# Reading the acidic patch: mutations in a minibinder against a molybdenum cofactor chaperone

The residue that gives this site its character is an aspartate on a target helix, because several binder side chains converge on it at once. The target is the nitrate reductase molybdenum cofactor assembly chaperone from Terriglobia, and the sequence shown may be only one domain of it. The binder is a 64-residue minibinder. Structures and outcomes here are all computed, not measured, so read every binding effect as a model's prediction.

Target sequence: MALYSLLATVFEYPEPALQESLSRCMAVLPPGASESYAQLADFESAVRGKSSGQLQEIYTSAFDLRPDCTLNLGYHLFGDDGRRGLFLAELKDRMEARGIPLGVELPDHLSLVLRYLDVADEEDRLCLIGDCLIPALSRITPQFERSGNPYRCVLQSLLSLILYQHEELAISPGAVAHHAAAQRAVPFHILE

Starting binder: DEKEELAEELEKFIKKVEEKNPENPTIDPEIALKVLDRLLKRLKQGEDIEDIRKEFKEVLEIFQ

A model of the two together, with the target as the first chain:
Amino acid sequence: MALYSLLATVFEYPEPALQESLSRCMAVLPPGASESYAQLADFESAVRGKSSGQLQEIYTSAFDLRPDCTLNLGYHLFGDDGRRGLFLAELKDRMEARGIPLGVELPDHLSLVLRYLDVADEEDRLCLIGDCLIPALSRITPQFERSGNPYRCVLQSLLSLILYQHEELAISPGAVAHHAAAQRAVPFHILE
Amino acid sequence: DEKEELAEELEKFIKKVEEKNPENPTIDPEIALKVLDRLLKRLKQGEDIEDIRKEFKEVLEIFQ
């Protein structure tokens, strides 16, 4: 499944092909993910016609210059806690084992986590969705309510998609805890 | 000329960030370097000097 890898391109530093990436994302969304589709379409409309430099400024202002809005998900989970360093090391090992190039971003960057989801085994995928993506995105998205930055739309679209696909993980925290507890062979330190 | 002067200012500040001052990071130094490197690249690729200067000022105001 390449869905998360396509979405990852939207959360990367914008390239001139952003509009093409958006069109591809919208074309492959599950048919029932209406809310996610509408939110992605809102983002596409908001960034239409902007130059690469304008988009790059908007991206940097949204995510890199505001710590509360960073796409480095480990920061939202652990803050300045040393556990973020452990999470980074665990992600790096897993990503390298699956051939994911890191580039300039740290391993806990949303775009890299999304790319990993498409190649991860089910255990890691469900763990990252329930213990990383849902809680981190739930903390990031409210930070955009007042900024007016269009990247709010694509963050909302991602969270809507995850909730559509994994409703039991979001509505029933016991389901997440039960799944994680049932798999308590915990090589992934974020569960400890 | 203005391009070269701004590029030199960016490179000087990048070097200052690389000297590691752990006491005061409002932004993770690795993130600041990523942003500054991207600004320098955009400047060299011909993006408008005033746009680059505006973003550089934002980084300076935040990173301290």

That aspartate is the target's Asp64. In the starting model, binder residues Lys34 and Arg38 on helix 2 form salt bridges with both Asp64 and the target's Glu105, while Ile31 and Val35 pack against Asp64. Nearby, the target's Leu65 offers a greasy surface to binder residues Ile27, Val35 and Ile62. On binder helix 3, Lys54 pairs with the target's Glu57, but Glu55 and Glu58 bring like charge close to that same residue. In the loop before helix 2, Asp28 pairs with the target's Arg84.

Each mutation below is made on the working design, meaning the best one so far.

## 1. I31Q

Ile31 sits on binder helix 2 and packs on the target's Asp64. This candidate swaps it for glutamine, similar in size but polar.

Predicted binding is reduced, so the working design stays as it was. The model doesn't place Gln31 reliably, so no new contact can be read. A likely reason is that the spot prefers a nonpolar side chain.

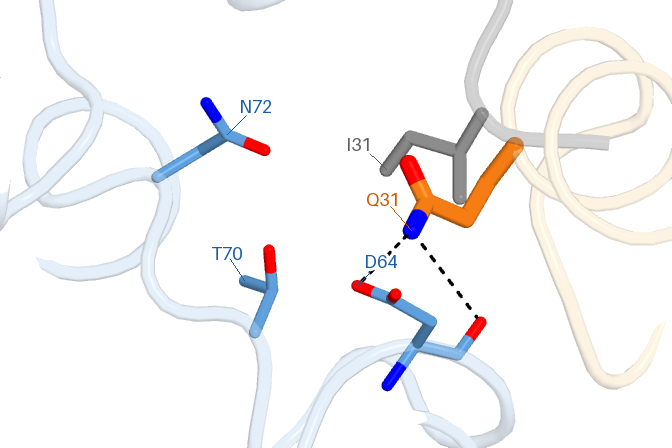
Close-up of I31Q with the old side chain in gray, the new one in orange and target residues Asp64, Thr70 and Asn72 in blue. In every panel, a dashed line is a polar contact in that particular model; the text goes by what most predictions agree on, which may be fewer bonds.

## 2. R42A

Further along helix 2, Arg42 packs on the target's Gln56. The mutation cuts it back to alanine, removing both the charge and most of the side chain.

The predicted effect is strongly negative, and the mutation is dropped. Ala42 has no dependable modeled contact. Presumably it is simply too small to replace what arginine does here.

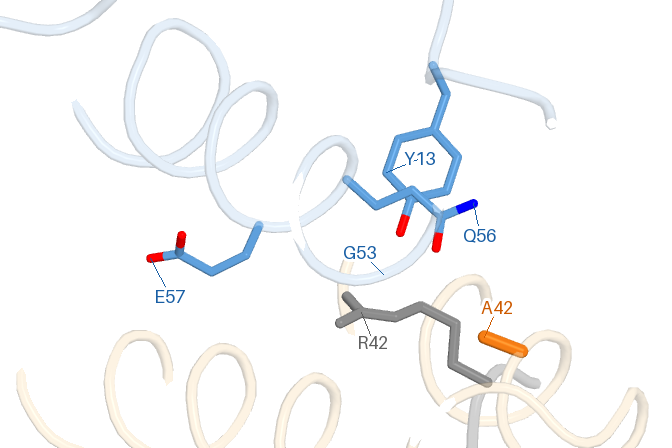
Close-up of R42A, with target residues Tyr13, Gly53, Gln56 and Glu57.

## 3. T26P

Thr26 lies in the loop leading to helix 2 and comes only marginally near the target's Pro67. The candidate puts proline there.

By the model, this candidate is more likely to bind, and it becomes the working design. Pro26 is no closer to Pro67 than threonine was. The changes appear elsewhere: Arg42 gains hydrogen bonds to Tyr13 and to the backbone of Gly53, and Glu55 gains one to Thr60 and is no longer listed as crowding Glu57. The Asp28 salt bridge with Arg84 disappears. Proline is rigid, so it may steady the loop, though the contacts don't prove that.

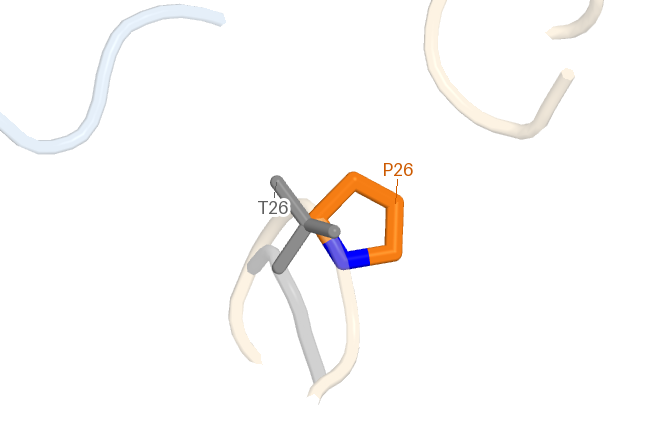
Close-up of T26P, where no target residue is close enough to be drawn.

## 4. I31Q

The first mutation returns, now with Pro26 in place. Ile31 still packs on Asp64, and glutamine again replaces it.

It is predicted to weaken binding by a large margin, and Ile31 stays. As before, the new side chain has no trustworthy position. The result fits the same inference, that a polar group is a poor substitute here.

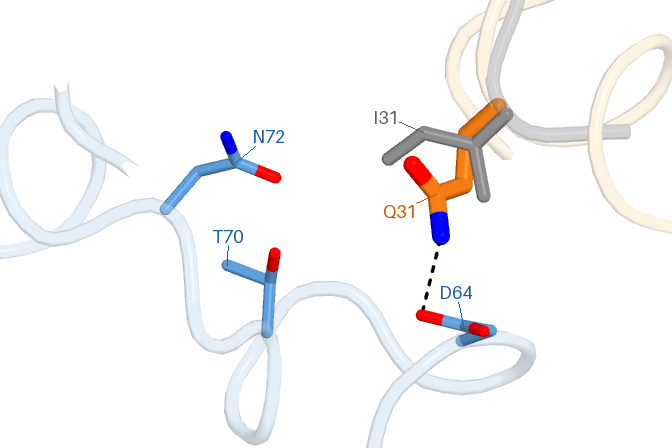
Close-up of I31Q on the Pro26 background, with target residues Asp64, Thr70 and Asn72.

## 5. I27Q

In the working design, loop residue Ile27 packs on the target's Leu65 and Pro67. The mutation makes it glutamine.

Predicted affinity is lower, and the working design doesn't change. Gln27 keeps its packing on Pro67 but loses Leu65. Arg42 also loses its hydrogen bonds to Tyr13 and Gln56, and Glu55 loses Thr60 and again sits near Glu57. Giving up nonpolar contact with a leucine is a plausible part of the cost.

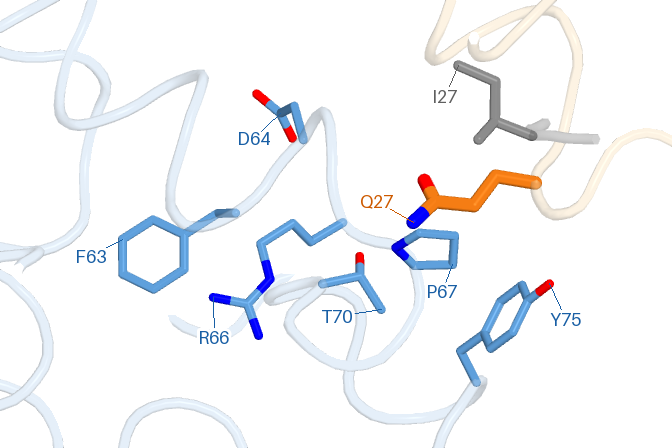
Close-up of I27Q, the old binder laid onto the new pose, with target residues Phe63, Asp64, Arg66, Pro67, Thr70 and Tyr75.

## 6. V59A

Val59, on helix 3, packs on Leu65. Alanine is still nonpolar, only smaller.

Predicted binding is greatly reduced, so valine remains. Ala59 hardly reaches Leu65. The binder's Phe63 now packs there and Asp28 regains Arg84, but Arg42 loses its hydrogen bonds to Tyr13 and Gly53, and Glu55 loses Thr60. The missing bulk against Leu65 probably matters.

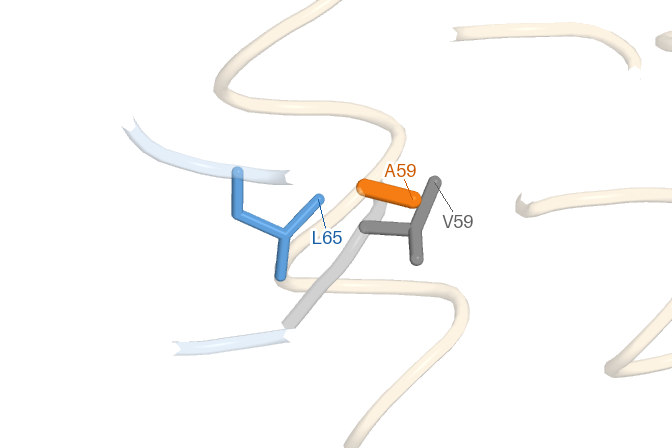
Close-up of V59A, with target residue Leu65.

## 7. I62E

Near the end of helix 3, Ile62 makes only slight contact with Leu65 in the current model. The candidate places a negatively charged glutamate there.

The model makes this candidate far less likely to bind, and it goes no further. Glu62 can't be placed with confidence. A charged group beside a leucine is a poor chemical match, which may be the reason.

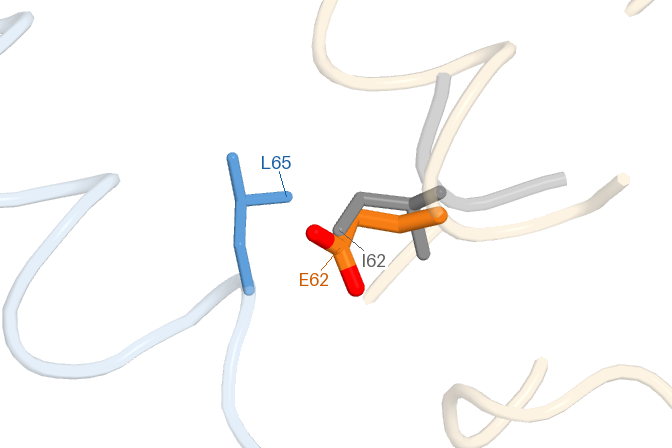
Close-up of I62E, with target residue Leu65.

## 8. K34N

Lys34 on helix 2 forms salt bridges with the target's Asp64 and Glu105 and packs on Glu105. Asparagine is shorter and carries no charge.

A large drop in predicted affinity follows, and lysine is kept. No contact of Asn34 is modeled clearly enough to describe. The likely loss is the positive charge facing two acids.

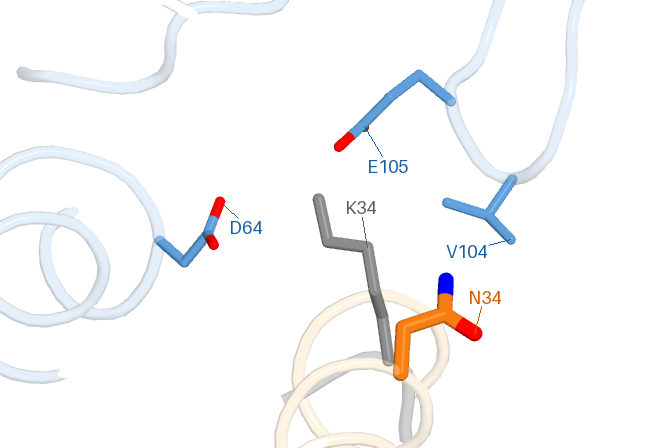
Close-up of K34N, the variant laid onto the earlier design's pose, with target residues Asp64, Val104 and Glu105.

## 9. E30H

Glu30, at the start of helix 2, has no steady contact with the target. The mutation replaces it with histidine.

The predicted effect is positive, and His30 joins Pro26 in the working design. Its side chain hydrogen-bonds to the backbone of the target's Val104 and packs on Leu106. Asp28 recovers its salt bridge with Arg84. In exchange, Arg42 loses Gly53, Glu55 loses Thr60, and Glu55 sits close to Glu57 again. The gain plausibly comes from turning an idle position into a contact.

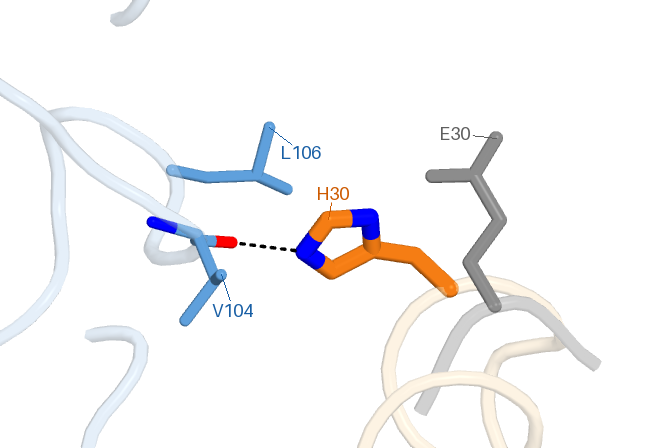
Close-up of E30H, with target residues Val104 and Leu106.

## 10. R38K

Arg38 packs on the target's Tyr13 and forms salt bridges with Asp64 and Glu105. Lysine keeps the positive charge but has a different, smaller head group.

This mutation is predicted to weaken binding severely, so arginine stays. Lys38 lacks a reliable position in the model. Charge alone therefore seems not to be enough here.

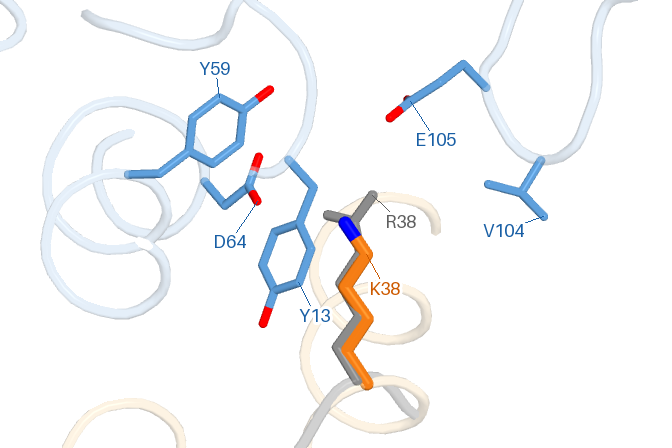
Close-up of R38K, with target residues Tyr13, Tyr59, Asp64, Val104 and Glu105.

## 11. E55I

On helix 3, Glu55 packs on the target's Glu57 even though both are negative. Isoleucine removes that clash of charge.

Even so, predicted binding is reduced, and Glu55 remains. Ile55 still packs on Glu57, and the neighboring Glu58 now packs on Leu65. These contacts don't explain the loss.

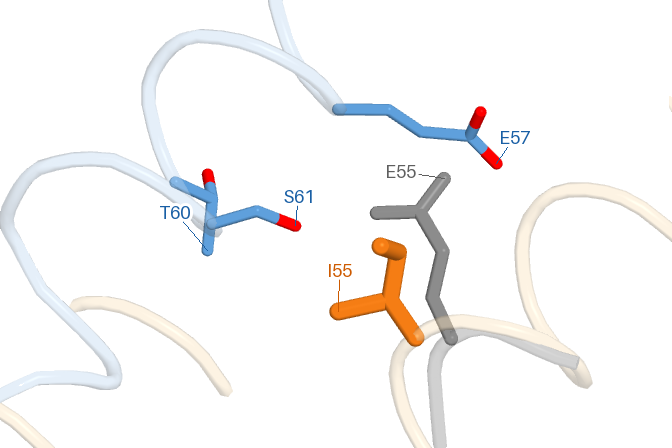
Close-up of E55I, with target residues Glu57, Thr60 and Ser61.

## 12. K54R

Next door, Lys54 holds a salt bridge with Glu57. The candidate substitutes arginine, another positive residue.

Predicted binding is improved, and Arg54 is carried forward with Pro26 and His30. The salt bridge with Glu57 persists, and Arg42 regains its hydrogen bond to the backbone of Gly53. Arginine's larger charged group may suit this acid better, although the contact itself is listed just as before.

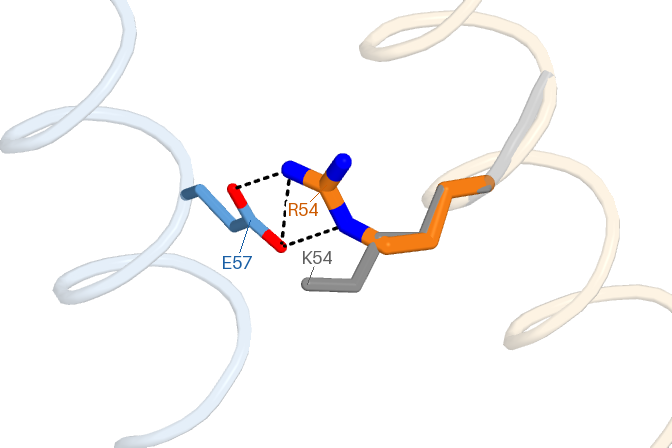
Close-up of K54R, with target residue Glu57.

## 13. I31Q

Glutamine is tried once more at position 31, on the updated background. The isoleucine being replaced packs on Asp64.

Again the predicted effect is strongly negative, and Ile31 is retained. This time Gln31 is clearly placed: it packs on Asp64 and hydrogen-bonds both to that residue and to the backbone of Phe63 and Asp64. Arg42 loses Gly53. New polar contacts apparently don't make up for the lost nonpolar side chain.

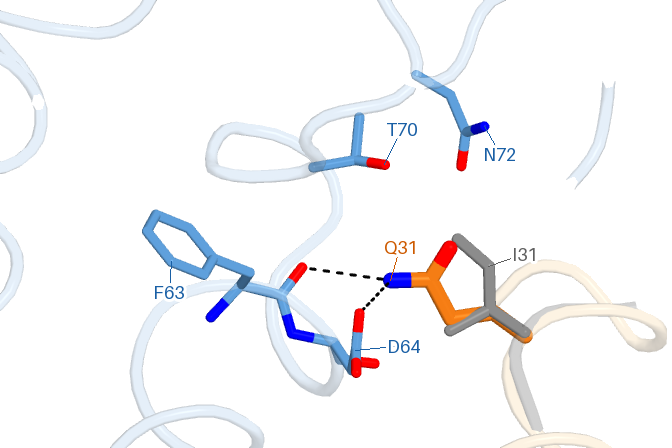
Close-up of I31Q on the updated background, with target residues Phe63, Asp64, Thr70 and Asn72.

## 14. P29R

Pro29 begins helix 2 and has no steady contact with the target. The mutation introduces a long, positively charged arginine.

By the model, this candidate is much less likely to bind, and proline stays. Arg29 finds no steady partner either. Its surroundings shift instead: Ile27 packs on Asn72 and Tyr75, and its backbone hydrogen-bonds to Asp80, while Asp28 loses Arg84, His30 loses the Val104 backbone and Lys34 loses its packing on Val104. Losing a rigid proline may let this segment move.

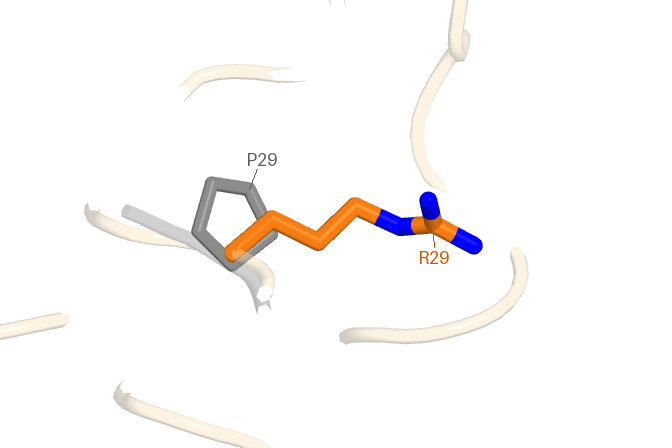
Close-up of P29R, where no target residue is close enough to be drawn.

## 15. R38E

Position 38 is tested again, this time with its charge reversed. Arg38 still packs on Tyr13 and pairs with Asp64 and Glu105.

Predicted affinity is far lower, and the mutation is not kept. Glu38 has no well-defined contacts. Repulsion from the two target acids is the probable cause.

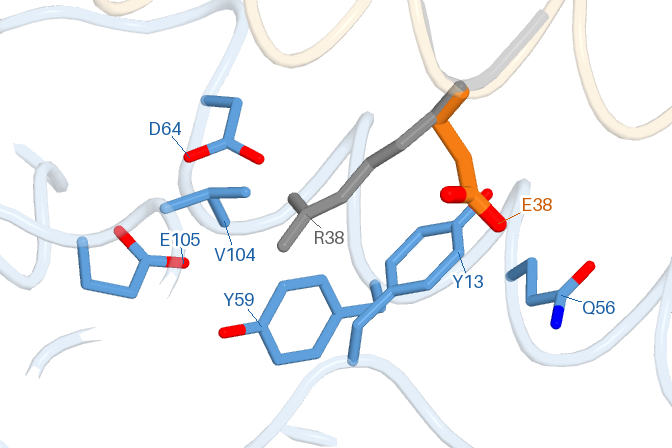
Close-up of R38E, the variant laid onto the earlier design's pose, with target residues Tyr13, Gln56, Tyr59, Asp64, Val104 and Glu105.

## 16. D28Y

Loop residue Asp28 forms a salt bridge with the target's Arg84. Tyrosine trades that negative charge for an aromatic ring.

The model predicts much weaker binding, so aspartate remains. Tyr28 packs on Pro67. Ile27 makes the same new contacts with Asn72, Tyr75 and Asp80 as in the P29R candidate, while His30 and Lys34 lose Val104 and Val35 loses Leu65. Loss of the charge pair with Arg84 likely contributes.

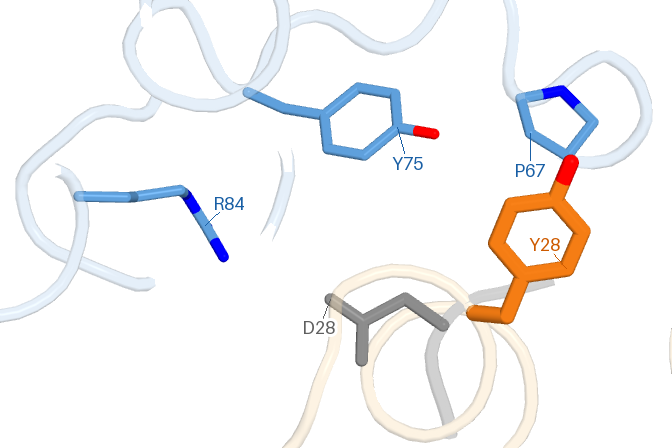
Close-up of D28Y, with target residues Pro67, Tyr75 and Arg84.

## 17. R38L

Leucine now replaces Arg38, whose partners are still Tyr13, Asp64 and Glu105. It is nonpolar and uncharged.

This too is predicted to weaken binding by a wide margin, leaving Arg38 in place. The model gives Leu38 no settled contacts. An uncharged side chain can't form salt bridges with the two acids, which probably accounts for much of the loss.

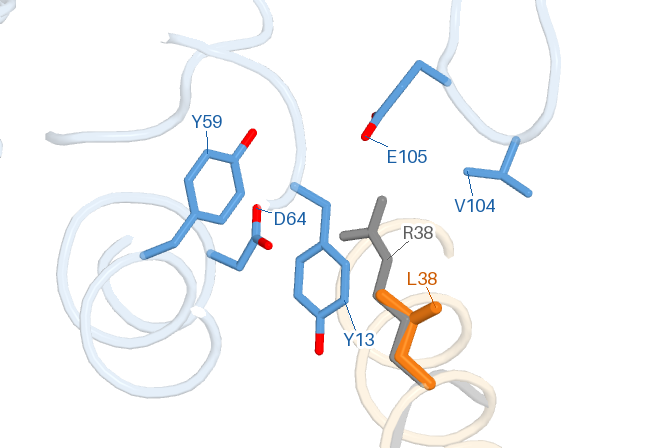
Close-up of R38L, the variant laid onto the earlier design's pose, with target residues Tyr13, Tyr59, Asp64, Val104 and Glu105.

## 18. I62F

Ile62 now packs properly on Leu65. Phenylalanine is also nonpolar, but larger and aromatic.

Predicted binding is reduced, and isoleucine stays. Phe62 still packs on Leu65, but Val35 loses its own contact there. The bulkier ring may be crowding a shared surface.

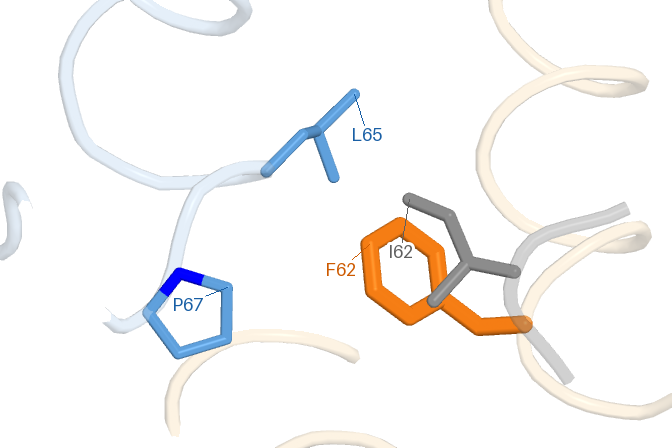
Close-up of I62F, with target residues Leu65 and Pro67.

## The overall best design

The best design carries T26P, E30H and K54R. Its predicted binding is far better than the starting design's, and its interface is modeled with confidence.

Final binder: DEKEELAEELEKFIKKVEEKNPENPPIDPHIALKVLDRLLKRLKQGEDIEDIRREFKEVLEIFQ

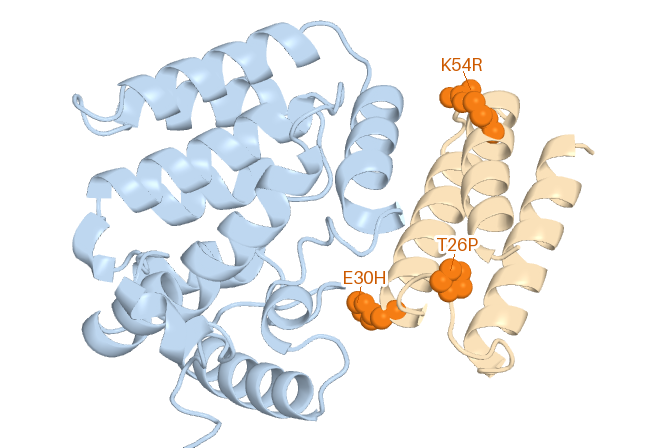
The whole final complex, with the target in pale blue, the binder in pale orange and the side chains that differ from the start as orange spheres.

## What this target wants from a binder

The predictions favor positive charge on helix 2 facing Asp64 and Glu105. Position 34 appears to need its lysine, at least over asparagine. Position 38 favors arginine specifically, since lysine, leucine and glutamate all fare much worse. Arginine at 42 also looks important, reaching Gln56 and the backbone of Gly53, though only alanine tests it.

Around Leu65 and Pro67, the predictions favor nonpolar side chains of the right size: isoleucine at 27 and 62, and valine at 59. Charge or extra bulk at 62 is best avoided, as is trimming 59. Position 31 favors isoleucine over glutamine on every background tried, even when glutamine forms hydrogen bonds.

At the edges, aspartate at 28 suits Arg84, histidine at 30 reaches Val104 and Leu106, and arginine at 54 suits Glu57. Prolines at 26 and 29 are favored without strong contacts of their own, perhaps because they stiffen the segment. Glu55 is a caution: it sits near a like charge, yet replacing it with isoleucine is predicted to hurt, and the contacts don't say why.